Reshaping a nanobody against SinR

The target is the bacterial transcriptional regulator SinR: MSNNFYTLLGKKIFCLRKSQKLSREKFAEIAGINDYYLGEIERGEKKASIDILLKISKTLNIKIHELLNLE

The starting binder is a nanobody: QVQLQESGGGLVQAGGSLRLSCAASGTIRDIDIPGWYRQAPGKEREFVAAIISDRILVYADSVKGRFTISRDNAKNTVYLQMNSLKPEDTAVYYCAVIVFYRGSDDVEDYWGQGTQVTVSS

A model of the two together, with the target as the first chain:
Amino acid sequence: MSNNFYTLLGKKIFCLRKSQKLSREKFAEIAGINDYYLGEIERGEKKASIDILLKISKTLNIKIHELLNLE
Amino acid sequence: QVQLQESGGGLVQAGGSLRLSCAASGTIRDIDIPGWYRQAPGKEREFVAAIISDRILVYADSVKGRFTISRDNAKNTVYLQMNSLKPEDTAVYYCAVIVFYRGSDDVEDYWGQGTQVTVSS
Repeated sequence: MSNNFYTLLGKKIFCLRKSQKLSREKFAEIAGINDYYLGEIERGEKKASIDILLKISKTLNIKIHELLNLE
Repeated sequence: QVQLQESGGGLVQAGGSLRLSCAASGTIRDIDIPGWYRQAPGKEREFVAAIISDRILVYADSVKGRFTISRDNAKNTVYLQMNSLKPEDTAVYYCAVIVFYRGSDDVEDYWGQGTQVTVSS
């Protein structure tokens, strides 16, 4: 459950970022998060805090509940 | 190692439909991200669609509601159903599989040769 959640979430973030034509470096800059940490999040290696997830959802221009919907 | 071959491209009138197929010669694992990308003349390659773990579908805004990505694991094939095609959809379409590696900042990707889609007005 928890392992699959962060792996799926990370891959979804990766794909959504690519859909906006943003490199990881540029996305991290806009979102105000560490570039390497974003890489770890996309690979499912870190459990991002709610503060970080809010920054990501705002940069993606989607609601956080939409980001977290892995159904 | 995955080898990818696209098919199903062609010339179609605006408003028409095409179905692209991507046959894989290696295993696409559950952790891999198969997807479709496209490149129009004079533009950078752009994301079109991806399917994560056979259930999470992500689309570029420009194709949402018109394109559908799907996968047939028994045939090791990924599809892109393209409906309501517009001239701006004209591009070479590439199938790709994105592979993440544990503890590495690098991402490995595998690409097909591409298939031309041309939408006439």

The site is mostly helical. The target's Leu8, Phe14, Cys15 and Leu16 offer nonpolar surface among charged residues, including Lys11, Lys12, Lys18, Arg24 and Arg43, while its Lys21 and Leu70 lie in loops. The nanobody uses all three CDR loops and part of its framework. Numbering is sequential along each chain, not an antibody scheme.

All structures and binding outcomes here are computational estimates, and none has been measured. Each round changes the baseline, the best design so far.

We begin with I33H and D105F. The binder's Ile33 rests on the target's Lys11 and Cys15, and its Asp105 forms salt bridges with Arg24 and Arg43. Do you expect affinity to go up or down? Far down, the prediction says, with no reliable pose. Losing the acid between two arginines is a plausible cause, though either change could be responsible.

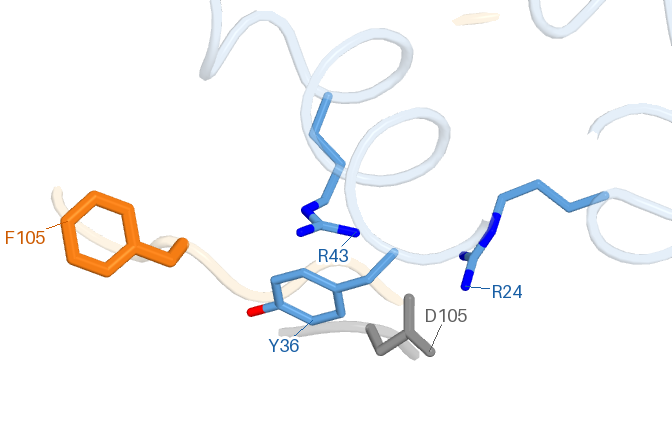
D105F overlaid on the baseline pose near Arg24, Tyr36 and Arg43, with the old side chain gray, the new one orange and target residues blue. Dashes in these pictures mark polar contacts in a single prediction; only those that persist from model to model count as bonds in the text.

S53V alters a CDR2 serine that grazes the target's Leu8. Does the modelled complex tighten or loosen? It loosens greatly. Val53 does pack against Leu8, so the contacts don't explain the drop; perhaps the loop needs a small, polar residue here.

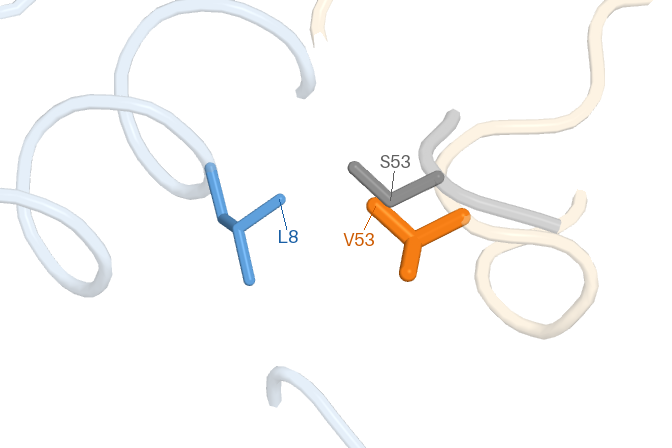
S53V beside the target's Leu8.

In CDR3, Ser104 makes a backbone hydrogen bond with the target's Arg43. What happens to binding with S104Y? It is predicted to fall sharply, and the binder has no dependable placement. A large ring probably cannot fit in this arrangement.

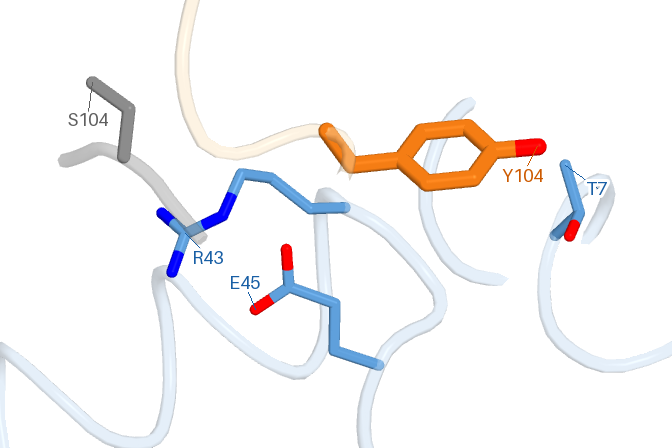
S104Y overlaid on the baseline pose near the target's Arg43 and Glu45.

S53W and Y101N change two marginal contacts: Ser53 with the target's Leu8, and Tyr101 with its Arg43 and Glu45. Will this variant bind worse? Yes, far worse in the model, which finds no convincing pose. Crowding at 53 would fit the valine result, but Y101N may contribute.

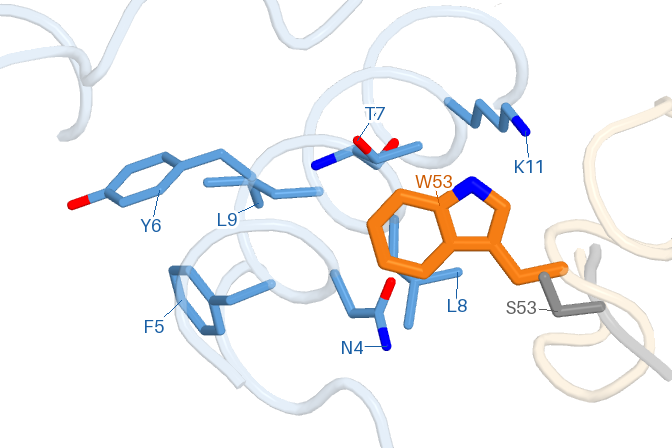
S53W overlaid on the baseline pose near the target's Thr7, Leu8 and Lys11.

Next come I33E, R55E, G103N and S104W. Ile33 lies against the target's Lys11 and Cys15, Arg55 brushes Leu8 and Leu70, and Gly103 and Ser104 make backbone hydrogen bonds with Glu45 and Arg43. Would you agree that this beats the baseline? The model disagrees: it is much worse, with no trustworthy pose. Bulk at 104 is one suspect among several.

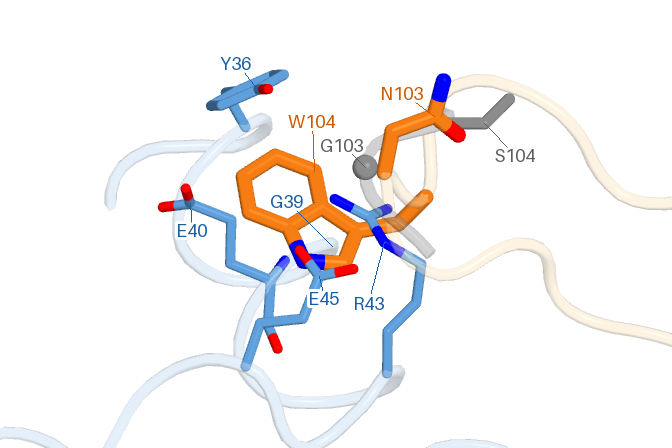
S104W and G103N overlaid on the baseline pose near the target's Tyr36, Arg43 and Glu45.

D30E lengthens a CDR1 acid that only skims the target's Lys11. Does that push affinity up or down? Down, by prediction. Glu30 hardly reaches Lys11 either, and the binder's Ile56 loses contact with Lys12, suggesting an indirect effect.

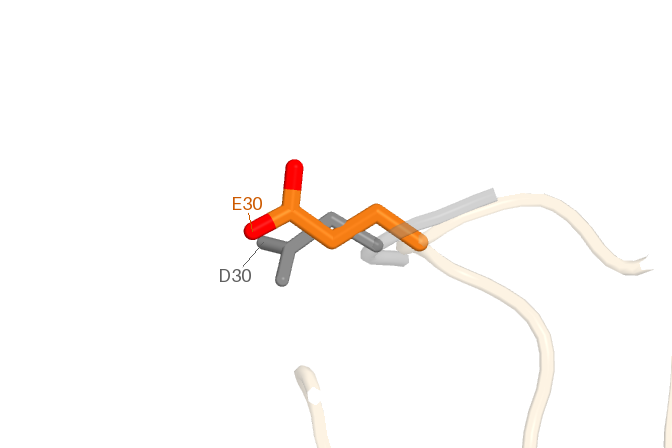
D30E, with no target residue close enough to draw.

D32N neutralizes another acid in faint contact with the target's Lys11. Is the computed complex tighter or looser? Much looser. Asn32 makes the same faint contact, which explains little. The charge may help attract this basic surface or hold CDR1 in shape.

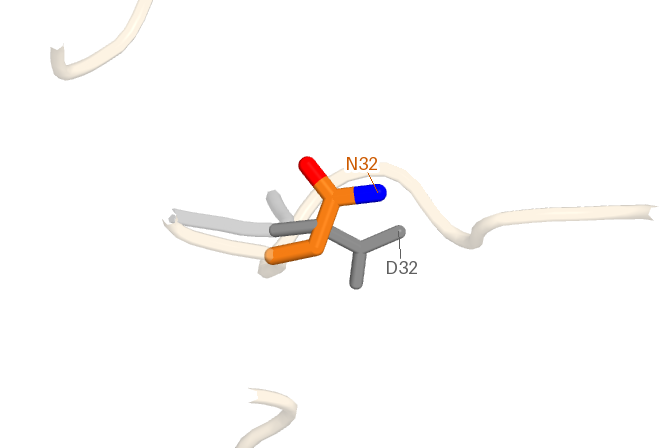
D32N, with no target residue near enough to show.

The binder's Ile56 nestles among the target's Leu8, Lys12 and Leu70. What does I56N do to binding? It likely goes down. Asn56 keeps only Leu70, and the framework's Glu46 stops packing on the target's Lys21. A polar amide seems a poor match for this greasy patch.

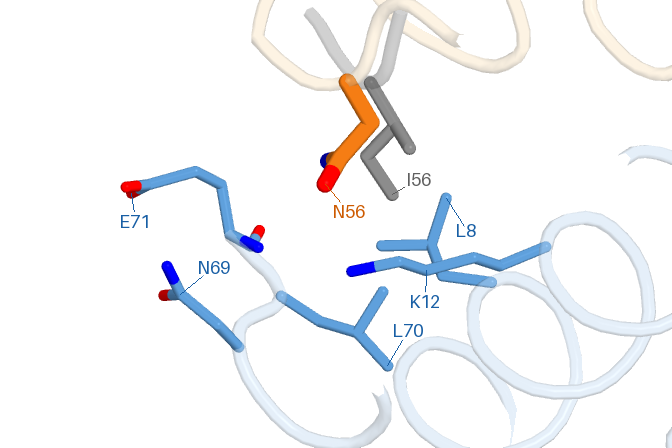
I56N among the target's Leu8, Lys12 and Leu70.

Now take R29P, I31D, I98T and R102S. Arg29 has no lasting target contact, Ile31 makes a backbone hydrogen bond with Lys11, Ile98 sits on Phe14, and Arg102 grazes Glu45. Is this variant going to bind worse? No, it is predicted to bind better, and all four changes enter the baseline.

Asp31 keeps the hydrogen bond and adds a salt bridge to the target's Lys11, Thr98 still meets Phe14, and the framework's Tyr37 now packs on Lys18. Adding an acid and shedding two arginines may suit a basic site, though no change can be credited alone.

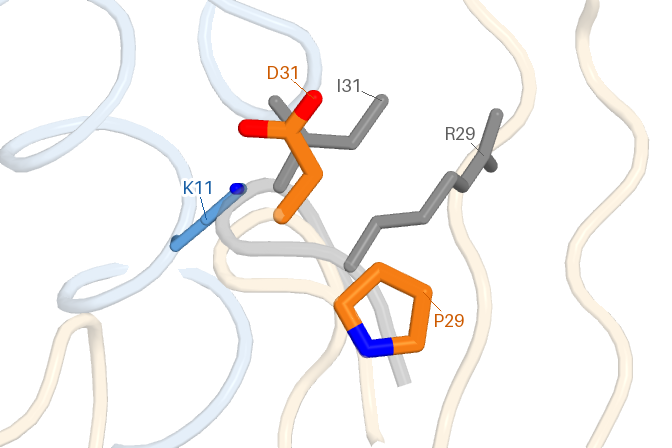
I31D and R29P, shown with the target's Lys11.

F100Y, Y101W, S104Y and D105V all fall in CDR3. Phe100 leans on the target's Phe14 and Arg43, while Arg43 also brushes Tyr101, hydrogen-bonds with Ser104 and joins Arg24 in pairing with Asp105. Is it fair to call this a better binder? No, it is predicted to be worse.

The pose shifts. Tyr100 packs on the target's Lys11, Phe14 and Glu42 and hydrogen-bonds to Glu42's backbone, but Trp101 and Val105 make no stable contact and Tyr104 only skims Arg24. New contacts here and elsewhere apparently cannot replace the lost grip on the arginines.

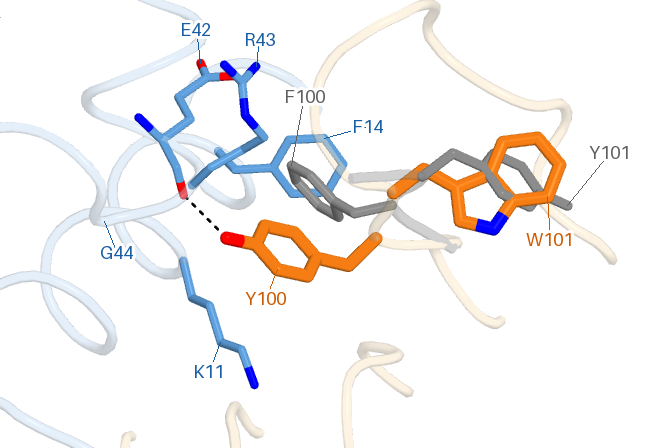
F100Y and Y101W near the target's Phe14, Glu42 and Arg43, with the old binder overlaid on the new pose.

I33V trims one carbon from the binder residue resting on the target's Lys11 and Cys15. Would you guess affinity rises or falls? It rises in the model, and Val33 joins the baseline. Valine touches only Lys11, but the binder's Phe100 now reaches that lysine too, and Asp105 gains a backbone hydrogen bond with Arg24. The smaller side chain may let the binder settle more comfortably.

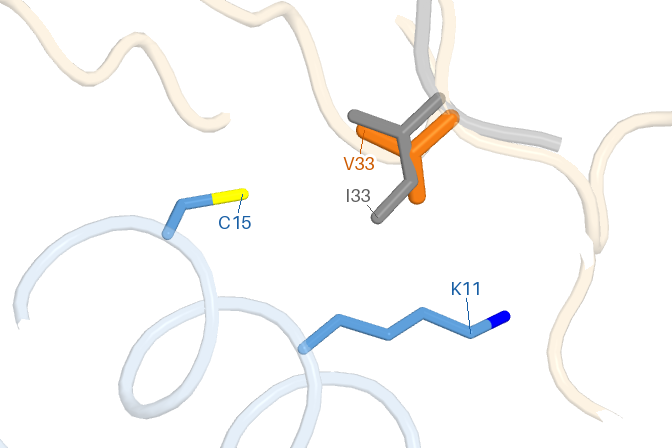
I33V beside the target's Lys11 and Cys15.

I52R and R55L come together. Ile52 packs against the target's Lys11, Lys12 and Cys15, and Arg55 now hydrogen-bonds to the backbone of Leu70. Does the modelled complex tighten or loosen? It loosens drastically, leaving no reliable pose. An arginine beside two lysines probably meets repulsion, though losing the Arg55 bond could matter too.

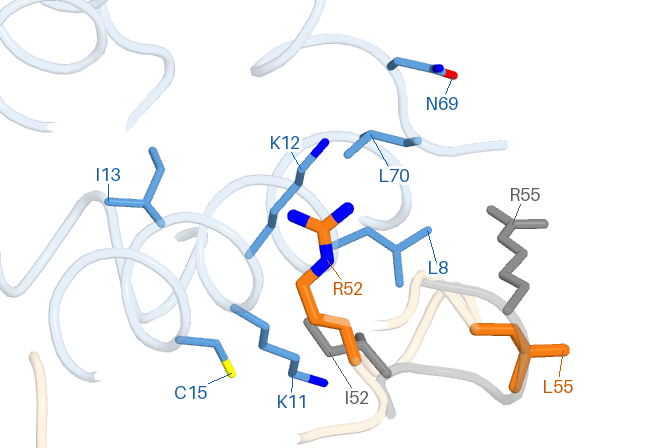
I52R and R55L overlaid on the baseline pose near the target's Lys11, Lys12 and Leu70.

I56Y puts a ring where isoleucine meets the target's Leu8, Lys12 and Leu70. What happens to binding? It likely drops a long way. Tyr56 touches Leu8, Leu70 and Glu71 and takes over Arg55's hydrogen bond to Leu70, but leaves Lys12. Together with asparagine, this suggests the spot prefers a compact aliphatic side chain.

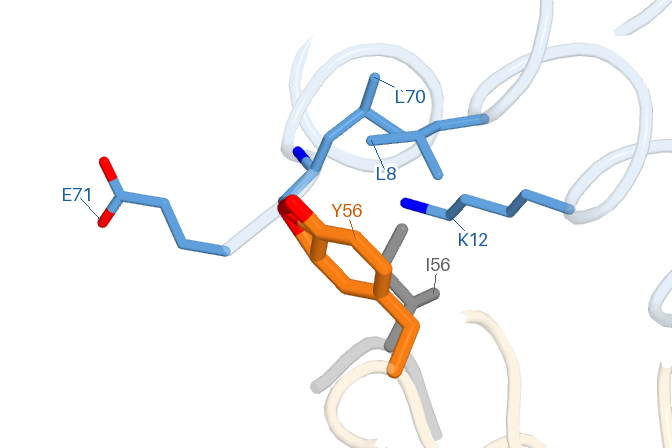
I56Y among the target's Leu8, Lys12, Leu70 and Glu71.

D106R and V107P replace an aspartate with no regular target contact and a valine lying on the target's Phe14. Will binding be worse? No, the prediction is better, and both changes are carried forward.

Arg106 forms a salt bridge with the target's Glu25, despite sitting near Arg24, and Pro107 stays on Phe14. The binder's Tyr37 gains a hydrogen bond and Asp109 a salt bridge, both with Lys18. Asp105 adds a backbone bond with Arg43, while Gly103 loses its own with Glu45. The new charge pair, a stiffer loop or both could explain the gain.

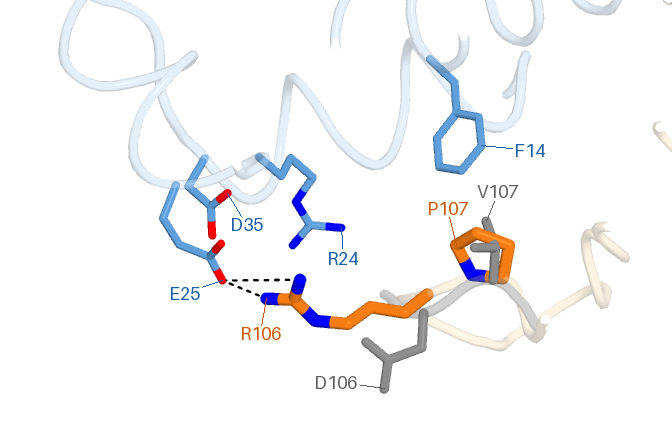
D106R and V107P near the target's Phe14, Arg24 and Glu25.

Consider V58E, F100L, S104F and D109H. Val58 covers the target's Cys15 and Leu16, Phe100 contacts Lys11, Phe14 and Arg43, Ser104 bonds with Arg43, and Asp109 pairs with Lys18. Would you agree that this improves on the baseline? The model says it is far worse and cannot place it convincingly. An acid on nonpolar surface, a ring at 104 and a lost salt bridge are all possible causes.

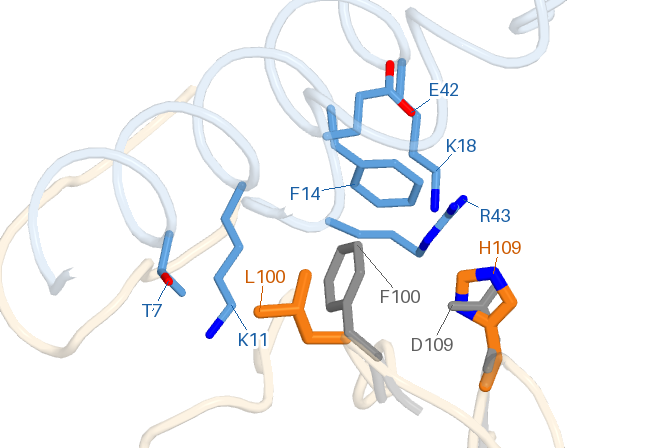
F100L and D109H overlaid on the baseline pose near the target's Phe14, Lys18 and Arg43.

R55P replaces an arginine that now only brushes the target's Leu8, Leu70 and Glu71. Up or down for affinity? Down, as computed. Pro55 packs on Glu71, but the neighboring Ile56 loses the target's Lys12. Proline may bend CDR2 unhelpfully.

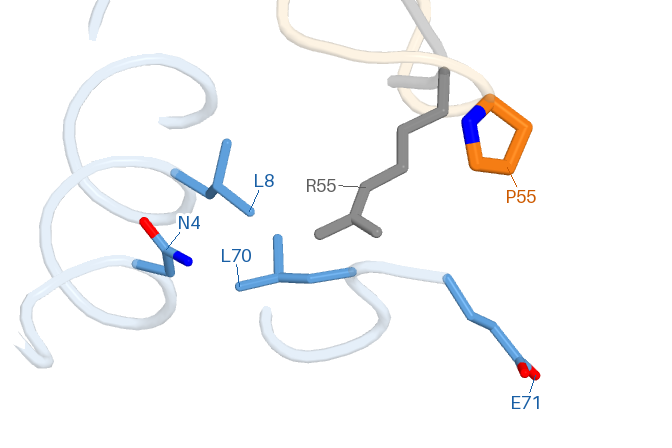
R55P near the target's Leu8, Leu70 and Glu71.

I52M puts a longer, unbranched chain where isoleucine meets the target's Lys11, Lys12 and Cys15. Tighter or looser in the model? Looser. Met52 keeps all three contacts, but the framework's Phe47 loses Cys15, so the new shape may disturb nearby packing.

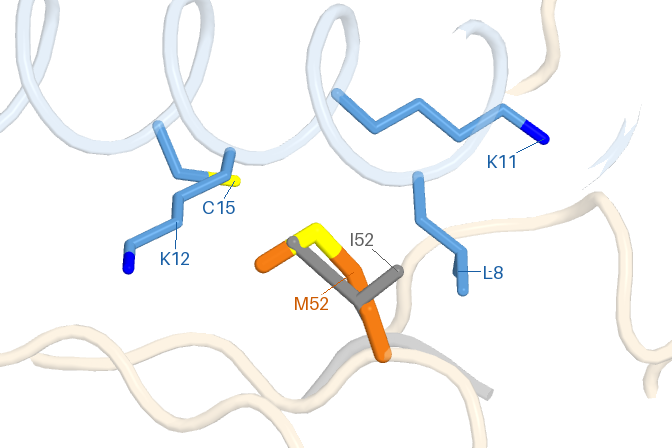
I52M beside the target's Lys11, Lys12 and Cys15.

I52T places a smaller, polar residue against those same three target residues. What happens to binding? It likely goes down. Thr52 keeps only Lys11, the binder's Phe47 leaves Cys15, and Pro107 leaves Phe14, although Arg106 finds new contacts with Arg24 and Asp35. This position appears to need both isoleucine's shape and its nonpolar bulk.

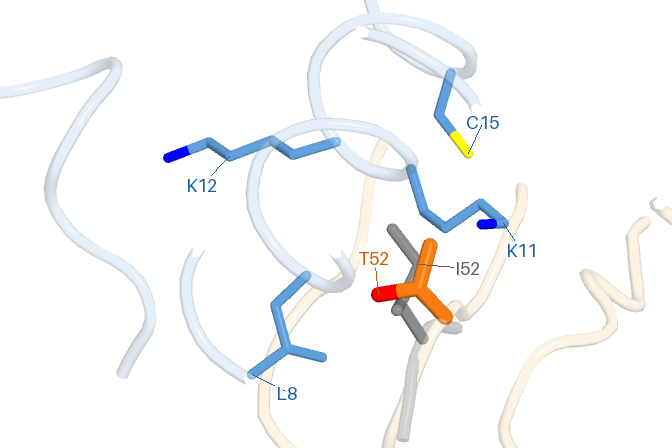
I52T beside the target's Lys11, Lys12 and Cys15.

The best design carries R29P, I31D, I33V, I98T, R102S, D106R and V107P. It has a confidently modelled interface and is predicted to bind far better than the start: QVQLQESGGGLVQAGGSLRLSCAASGTIPDDDVPGWYRQAPGKEREFVAAIISDRILVYADSVKGRFTISRDNAKNTVYLQMNSLKPEDTAVYYCAVTVFYSGSDRPEDYWGQGTQVTVSS

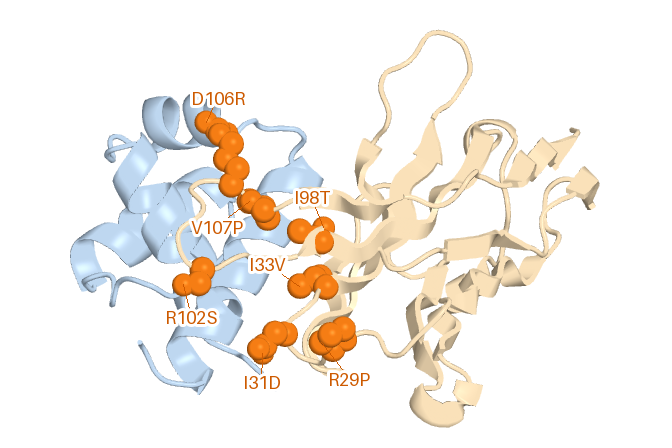
The final complex, with the target pale blue, the binder pale orange and side chains that differ from the start as orange spheres.

What does SinR want from a binder? The predictions favor compact aliphatic side chains along its Leu8 to Leu16 stretch: valine at binder position 33, isoleucine at 52 and 56, and the original Val58. The best design also covers the target's Phe14 with Thr98, Phe100 and Pro107, and rests Phe47 on Cys15, Lys18 and Ser19.

Around that core, the favored pattern is matched charge. The binder's Asp105 pairs with Arg24 and Arg43, Glu46 with Lys21, Arg106 with Glu25, and Asp109 with Lys18, which Tyr37 also holds. Aspartates at 30 to 32 lie toward Lys11. Many of these residues were never tested singly.

The predictions argue against rings at 104 or 56, larger residues at 53, proline at 55, polar replacements at 52 or 56, and removing the acid at 32 or, less certainly, 105. Even residues that scarcely touch the target can be costly to change.